Minibinder design against Francisella RecX

The target is RecX, a regulatory protein from Francisella, or possibly one domain of it. The binder is a helical protein of 70 residues.

Target sequence: MSLSKEKNYLLYLLAKQDYSRKQLFDKLTARENISNDEIVTLLDEFEKHKWLSDDRFARVFIISEISKYRGKRRIVNTAVYQKAVNYLLYNGFNFDEINFAISGEI

Starting binder: SRHAASDEAIAIARRLLEESLPDVVESPDYDESTMQKMLDALAGSEEGQRILESGDVDAMLDFVVRARLA

The two are predicted to dock like this:
Amino acid sequence: MSLSKEKNYLLYLLAKQDYSRKQLFDKLTARENISNDEIVTLLDEFEKHKWLSDDRFARVFIISEISKYRGKRRIVNTAVYQKAVNYLLYNGFNFDEINFAISGEI
Amino acid sequence: SRHAASDEAIAIARRLLEESLPDVVESPDYDESTMQKMLDALAGSEEGQRILESGDVDAMLDFVVRARLA
């Protein structure tokens, strides 16, 4: 496959932290010599291998946000919800996916 | 007893990883502490050390991602 540099780039990123599918898509569209169809194929392969998971990305983010606001549960839960929803929408999630991820924490 | 990768083998692996990631090394995504953590993960287990010494960059990256996810 002529995409070995792209694969290694994504693996390096995922060695650091989780990313959403949209985040990796956007990073690959910034590179030359890779089509959108090739990007989709590569990201589908990464999801098949479990290297990429939007569910895991959303859950790790939500856990991190909850941990920042311990101590004022009622107000913190509202603020965490709004911030998490907005951030996950920006990163390519729809409301059903966001609600599923948040309900797993609550 | 545990096999320990030599300093020379670790230095070769770092060079191979950097050479396979030229766009990353020059980008704002590059982080020297991340490279060191990847080498530490490889050196920290018997399977990782075998992969490190093999010189197979694809296997090194795959191992490091899987180790983080486990």

The site centers on the target helix running through S4 to K16, where L11, Y12, L14 and A15 offer a nonpolar surface. Around it lie target Q17, D18, K27, R31, W51 and R56. The starting binder meets the site with helices 1, 2 and 4 and the loop after helix 1. All structures and binding outcomes here are computed predictions, not measurements. Each round mutates the binder's current lead, initially the starting design, and is compared with it.

1. R2P/H3Y/L21F/V65M changes two N-terminal residues with no steady contact, along with L21, which rests on target N8 and Y12, and V65, which sits among target L11, L14, A15 and W51. Computed binding goes down. F21 keeps its partners but M65 loses A15, and the hold on target K16 shifts from binder D29 to D31. Methionine may fit less well, though no mutation is tested alone here.

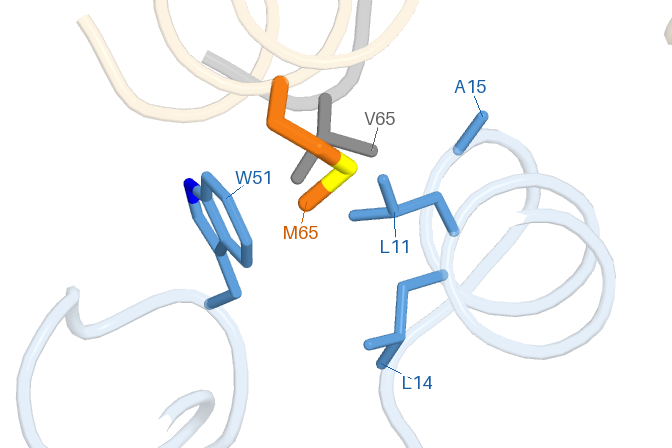
V65M beside target L11, L14, A15 and W51, with the old side chain gray, the new one orange and target residues blue. In every panel, a dashed line is a polar contact in that particular model; only those that persist from model to model count as bonds in the text.

2. D29S/V65L enlarges that same valine and replaces loop residue D29, which hydrogen-bonds to target Y9 and K16, touches L13 and forms a salt bridge with K27. The variant is a far poorer predicted binder, with no reliable placement on the target. Serine cannot supply the charge, and leucine may crowd the valine's niche; either could be responsible.

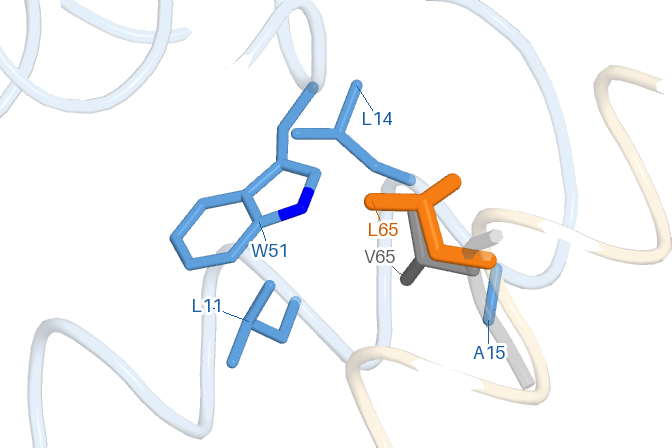
V65L with target L11, L14, A15 and W51.

3. L21E/T34M/M38L/L61A alters binder residues covering the target helix: L21 at N8 and Y12, T34 at Y12 and K16, M38 at Y12 and A15, and L61 at N8 and L11. Predicted affinity decreases sharply, and the binding mode becomes uncertain. A new charge and reshaped side chains plausibly spoil the nonpolar cover around target Y12 and L11.

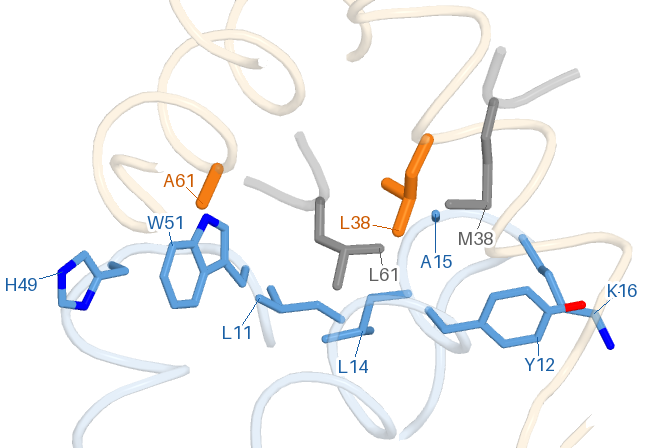
L61A and M38L overlaid on the lead's pose, near target L11, Y12 and A15.

4. S20H/D58H/R68Q/L69V replaces S20, which grazes target N8, and three helix 4 residues. D58 hydrogen-bonds to target N8, L69 leans on target R56, and R68 pairs with target D18 while bonding to the backbone of L14 and Q17. The set is predicted to be very harmful, leaving no dependable complex. Losing the arginine's reach and charge is one possible cause.

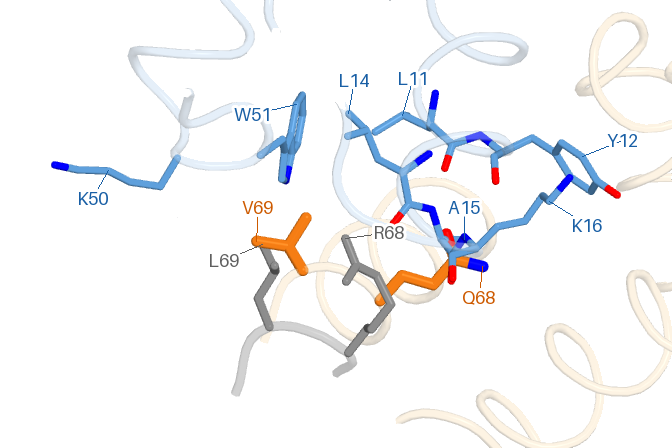
R68Q and L69V overlaid on the lead's pose, near target L14, A15 and W51.

5. D62E lengthens a helix 4 acid that touches and hydrogen-bonds to target W51. Predicted affinity increases, and this becomes the current lead. E62 trades the hydrogen bond for a salt bridge to target K7 and lies against L11 and W51, while binder L69 also reaches W51. The extra methylene apparently brings the charge within range of the lysine and adds nonpolar contact.

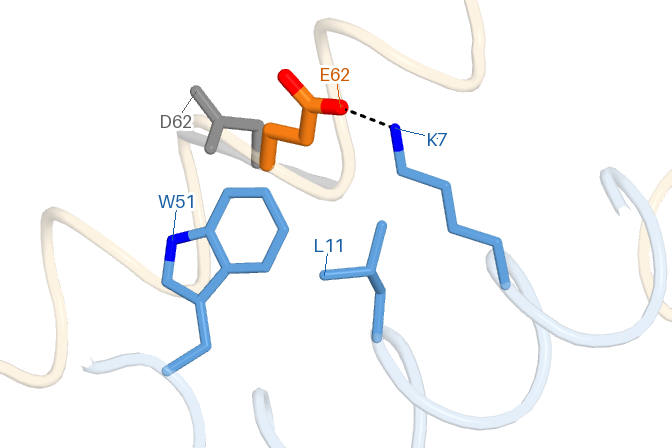
D62E with target K7, L11 and W51.

6. D58E/R66E changes the helix 4 residues a turn to either side of E62: D58, bonded to target N8, and R66, which only brushes target W51. Computed binding goes up, and both are carried forward. E58 forms its own salt bridge with target K7, and E66 meets W51 with a hydrogen bond. Both contacts look useful, but their shares cannot be separated.

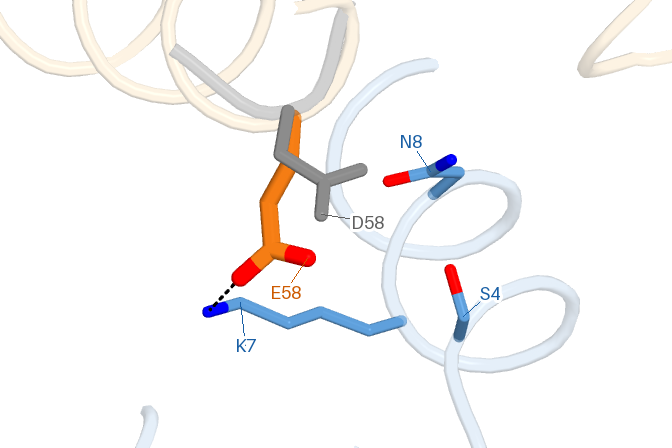
D58E with target S4, K7 and N8.

7. D23Y/V57A/V64P/L69Y affects D23, paired with target R31; V57 and V64, lightly touching target N8 and A15; and L69, against target W51 and R56. The variant badly underperforms in silico and has no trustworthy pose. Proline probably disrupts helix 4, and tyrosine cannot replace the salt bridge to R31.

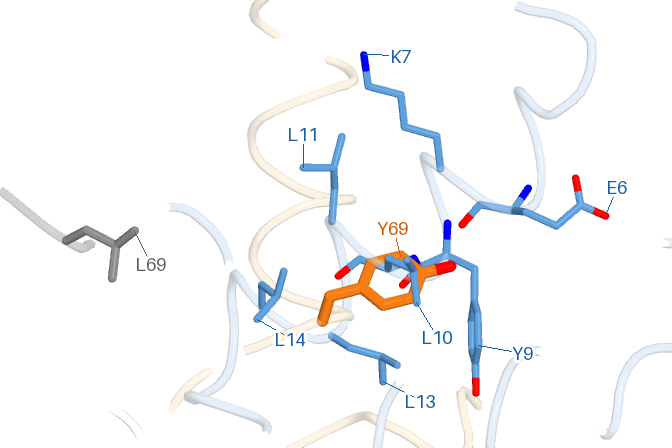
L69Y overlaid on the lead's pose, with target residues including L11, L13 and L14.

8. E58H/L69G replaces an acid paired with target K7 and the leucine against target W51 and R56. Computed binding goes down steeply. H58 still touches K7 and bonds to N8, but the K7 salt bridges from both binder positions 58 and 62 vanish, and G69 makes no steady contact. Helix 4 seems to lose its grip at both ends.

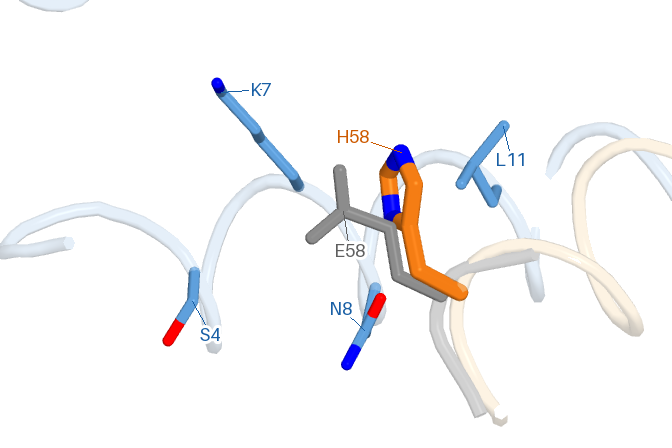
E58H with target S4, K7, N8 and L11.

9. D40R reverses the charge of a helix 2 residue with no steady target contact. It is predicted to be harmless, and the lead stays as it is. R40 also stays clear of the target, which probably explains the tolerance.

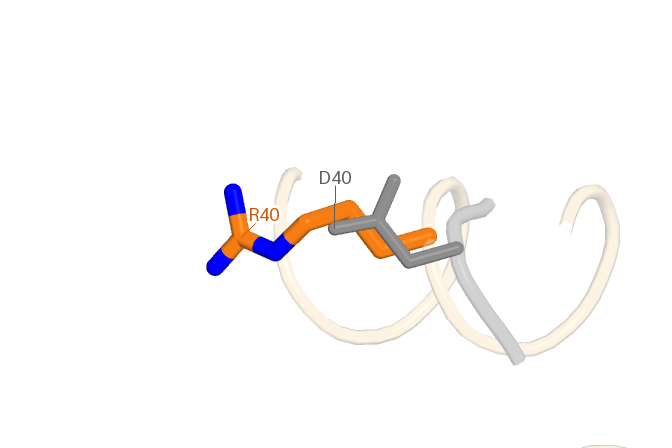
D40R, with no target residue close enough to be drawn.

10. S20R/E58D enlarges the serine skimming target N8 and shortens the acid paired with target K7. The result is a poorer predicted binder. R20 still only skims N8, while D58 gives up K7 to bond with N8, and binder E62 slips off target L11. Aspartate is likely too short to serve the lysine from here.

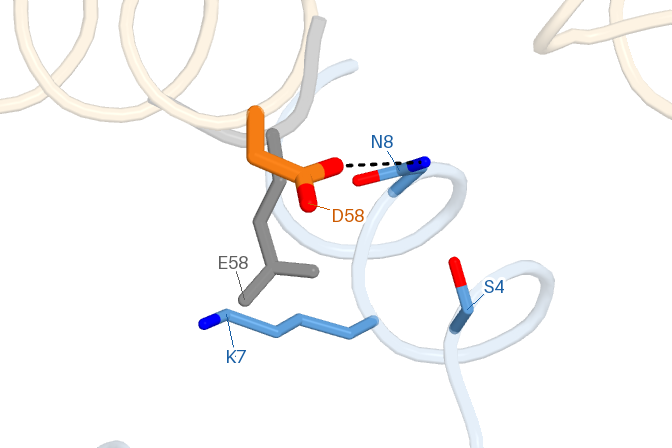
E58D with target S4, K7 and N8.

11. L21F swaps the helix 1 leucine resting on target N8 and Y12 for an aromatic ring. Predicted affinity is essentially unchanged, and the mutation is not kept. F21 has the same partners, so either hydrophobe seems to serve, and the decline in round 1 more likely came from the other mutations.

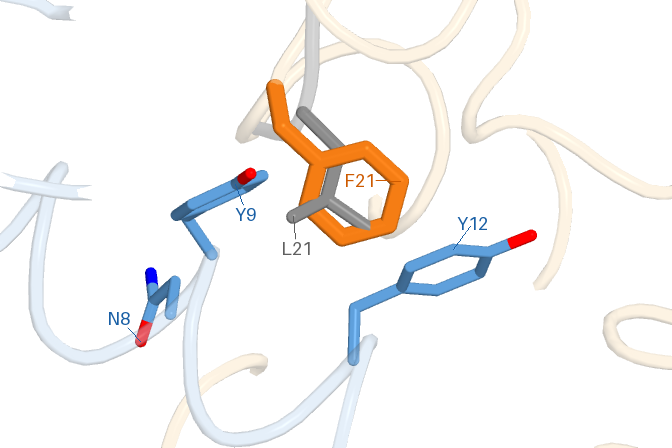
L21F with target N8, Y9 and Y12.

12. E62H replaces the glutamate that pairs with target K7 and lies against L11 and W51. It underperforms in silico. H62 keeps the L11 and W51 contacts but loses the salt bridge, good evidence that the charge itself contributes.

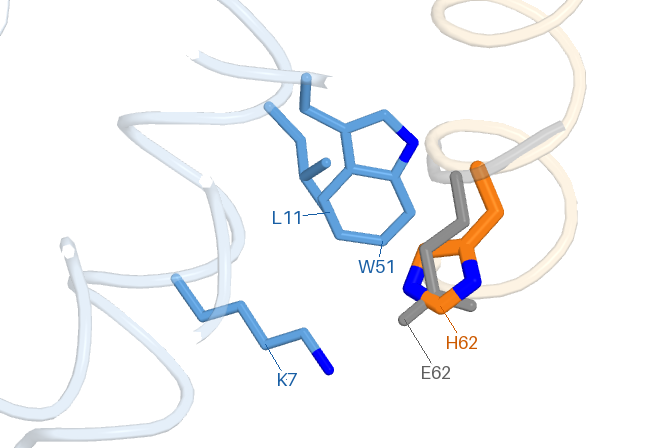
E62H with target K7, L11 and W51.

13. E62D/E66R returns two binder positions to their starting residues; E62 contacts target K7, L11 and W51, and E66 bonds to W51. Predicted affinity decreases greatly. D62 reaches only W51, and R66 hardly meets it. E58 is still present, so it evidently cannot stand in for the other two glutamates.

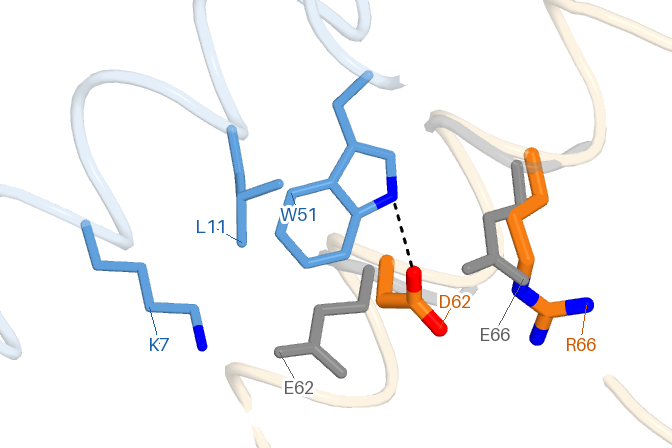
E62D and E66R with target K7, L11 and W51.

14. D23V/L61T/R68V/L69Y changes D23, paired with target R31; L61, on target N8 and L11; R68, bound to target D18 and the nearby backbone; and L69, on target W51 and R56. This is a much poorer predicted binder, with no credible docked structure. Valines cannot make those side-chain bonds, and β-branched residues may also weaken helix 4.

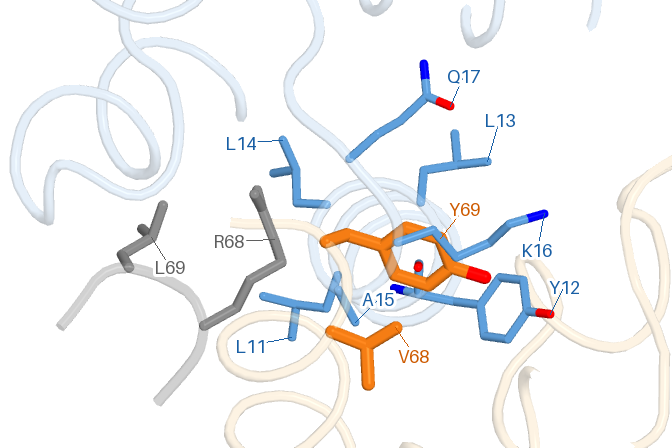
R68V and L69Y overlaid on the lead's pose, near target L14, A15 and Q17.

15. L21F/L61M/V65M/E66R alters L21 at target N8 and Y12, L61 at target N8 and L11, V65 in its nonpolar niche, and E66, bonded to target W51. The combination is predicted to be strongly harmful. F21 and M65 keep their partners, M61 moves from N8 to Y12, and R66 loses W51. Binder E62 also leaves target L11, and R68 loses its bond to the target Q17 backbone. The methionines may displace helix 4, compounding the loss of E66.

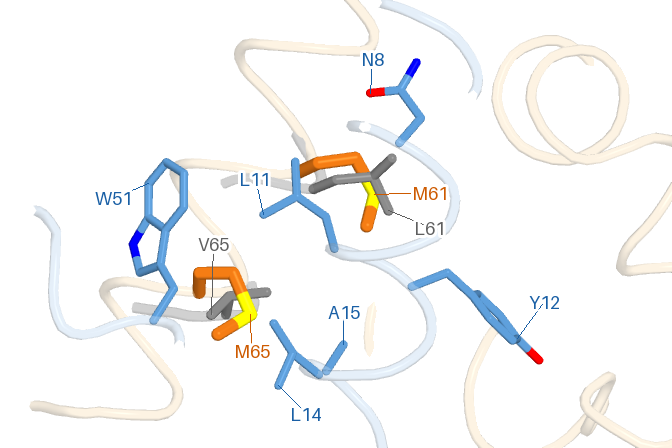
V65M and L61M with target N8, L11, Y12, L14, A15 and W51.

16. S20T/E58D/E62K/R68Q changes the serine near target N8, both acids paired with target K7, and the arginine paired with target D18. Computed binding goes down by a wide margin. These salt bridges all disappear, and Q68 reaches only target A15, whose backbone also gains a bond from binder K37. K62 puts positive charge near K7, which probably adds repulsion.

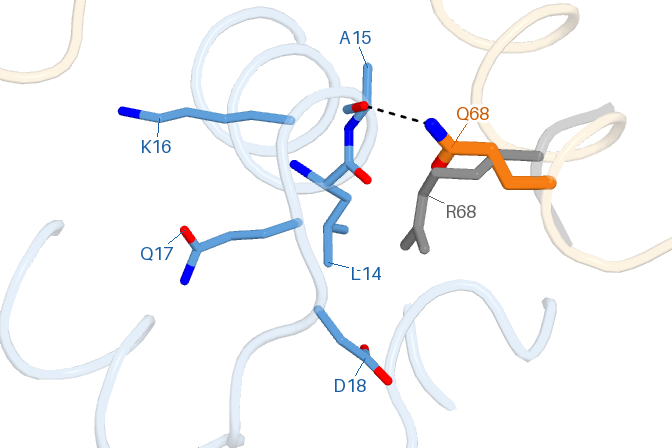
R68Q with target L14, A15, K16, Q17 and D18.

17. S20R/P22G/K37R/A41V changes S20, in slight contact with target N8, and a loop proline and two helix 2 residues without steady contacts. The variant outperforms in silico and becomes the current lead. R20 now lies against N8 and G22 grazes target K5, while R37 and V41 stay off the target. Binder Y30 and L61 gain contact with target Y12, and D29 settles against Y9, though L21 leaves N8 and V24 leaves Y12. Glycine may let the loop reseat, but no single mutation can be credited.

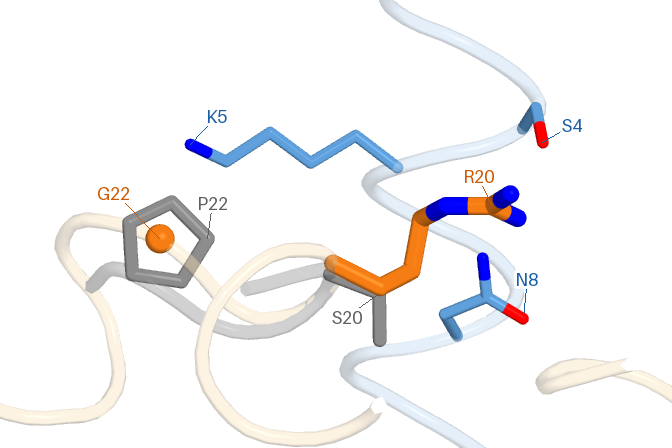
S20R and P22G with target S4, K5 and N8.

18. R20L/M35Y/E62W/L69Y replaces R20 on target N8, M35 at the fringe of target Y12, E62 at target K7, L11 and W51, and L69 on target W51 and R56. Predicted affinity decreases markedly. Y69 gains backbone hydrogen bonds to target L14 and Q17, but W62 abandons K7 and L11, touching H49 and W51. The binder loop also loses its Y30 contact with target Y12 and its D31 salt bridge to K16. Added aromatic contact apparently does not offset these losses.

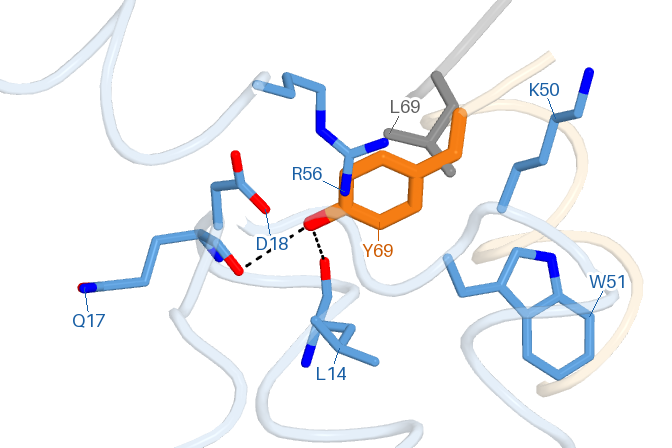
L69Y with target L14, Q17, D18, K50, W51 and R56.

19. R20Y/E58F/L61S/E62M replaces R20 on target N8, both glutamates paired with target K7, and L61, which spans target N8, L11 and Y12. The variant underperforms in silico. Y20 and F58 reach target S4 and N8, S61 bonds to N8 but loses Y12, and M62 retains L11 and W51. F58 touches K7 without pairing with its charge, so the new contacts probably compensate only in part.

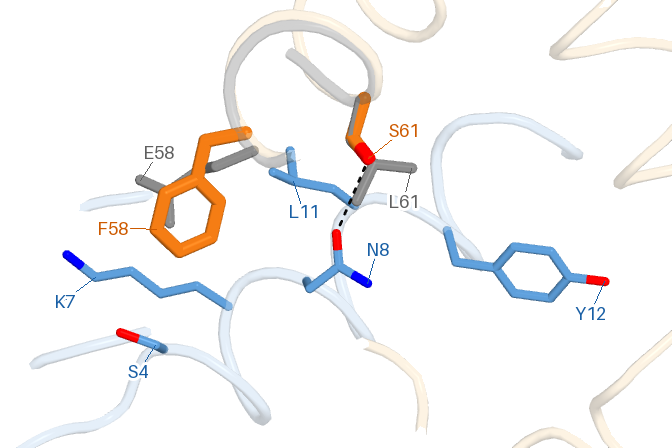
E58F and L61S with target S4, K7, N8, L11 and Y12.

The best design is the lead from round 17, carrying S20R/P22G/K37R/A41V/D58E/D62E/R66E. It is a far better predicted binder than the starting design, and its interface is modelled with confidence.

Final binder: SRHAASDEAIAIARRLLEERLGDVVESPDYDESTMQRMLDVLAGSEEGQRILESGDVEAMLEFVVEARLA

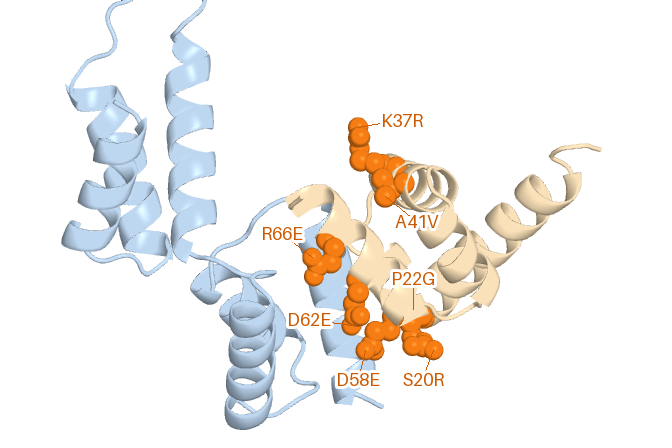
The final complex, with the target pale blue, the binder pale orange and side chains that differ from the start shown as orange spheres.

The predictions favor a binder that covers the target's nonpolar helix face and meets the charges around it. The clearest preference is glutamate at binder position 62, long enough to reach target K7 across L11 and W51; aspartate and histidine each do worse. Glutamates at 58, also for K7, and at 66, for W51, are favored as well, though they were only tested alongside other mutations.

At the center, the favored arrangement has compact V65 among target L11, L14, A15 and W51, with L61 on L11 and L69 on W51. Binder L21, Y30, T34 and M38 surround target Y12, and position 21 accepts phenylalanine too. At the rim, binder R68 serves target D18 and the adjacent backbone, R20 lies on N8, and the loop acids D23, D29 and D31 pair with target K5 and R31, K27, and K16 respectively. Most of these preferences rest on combined mutations or on contacts alone.

The predictions argue against removing the acids facing target K7, placing positive residues at binder 62 or 66, enlarging V65, replacing R68, or putting proline or glycine into helix 4. Bulky groups that add contacts at the expense of salt bridges are also disfavored, while position 40, away from the interface, tolerates a charge reversal.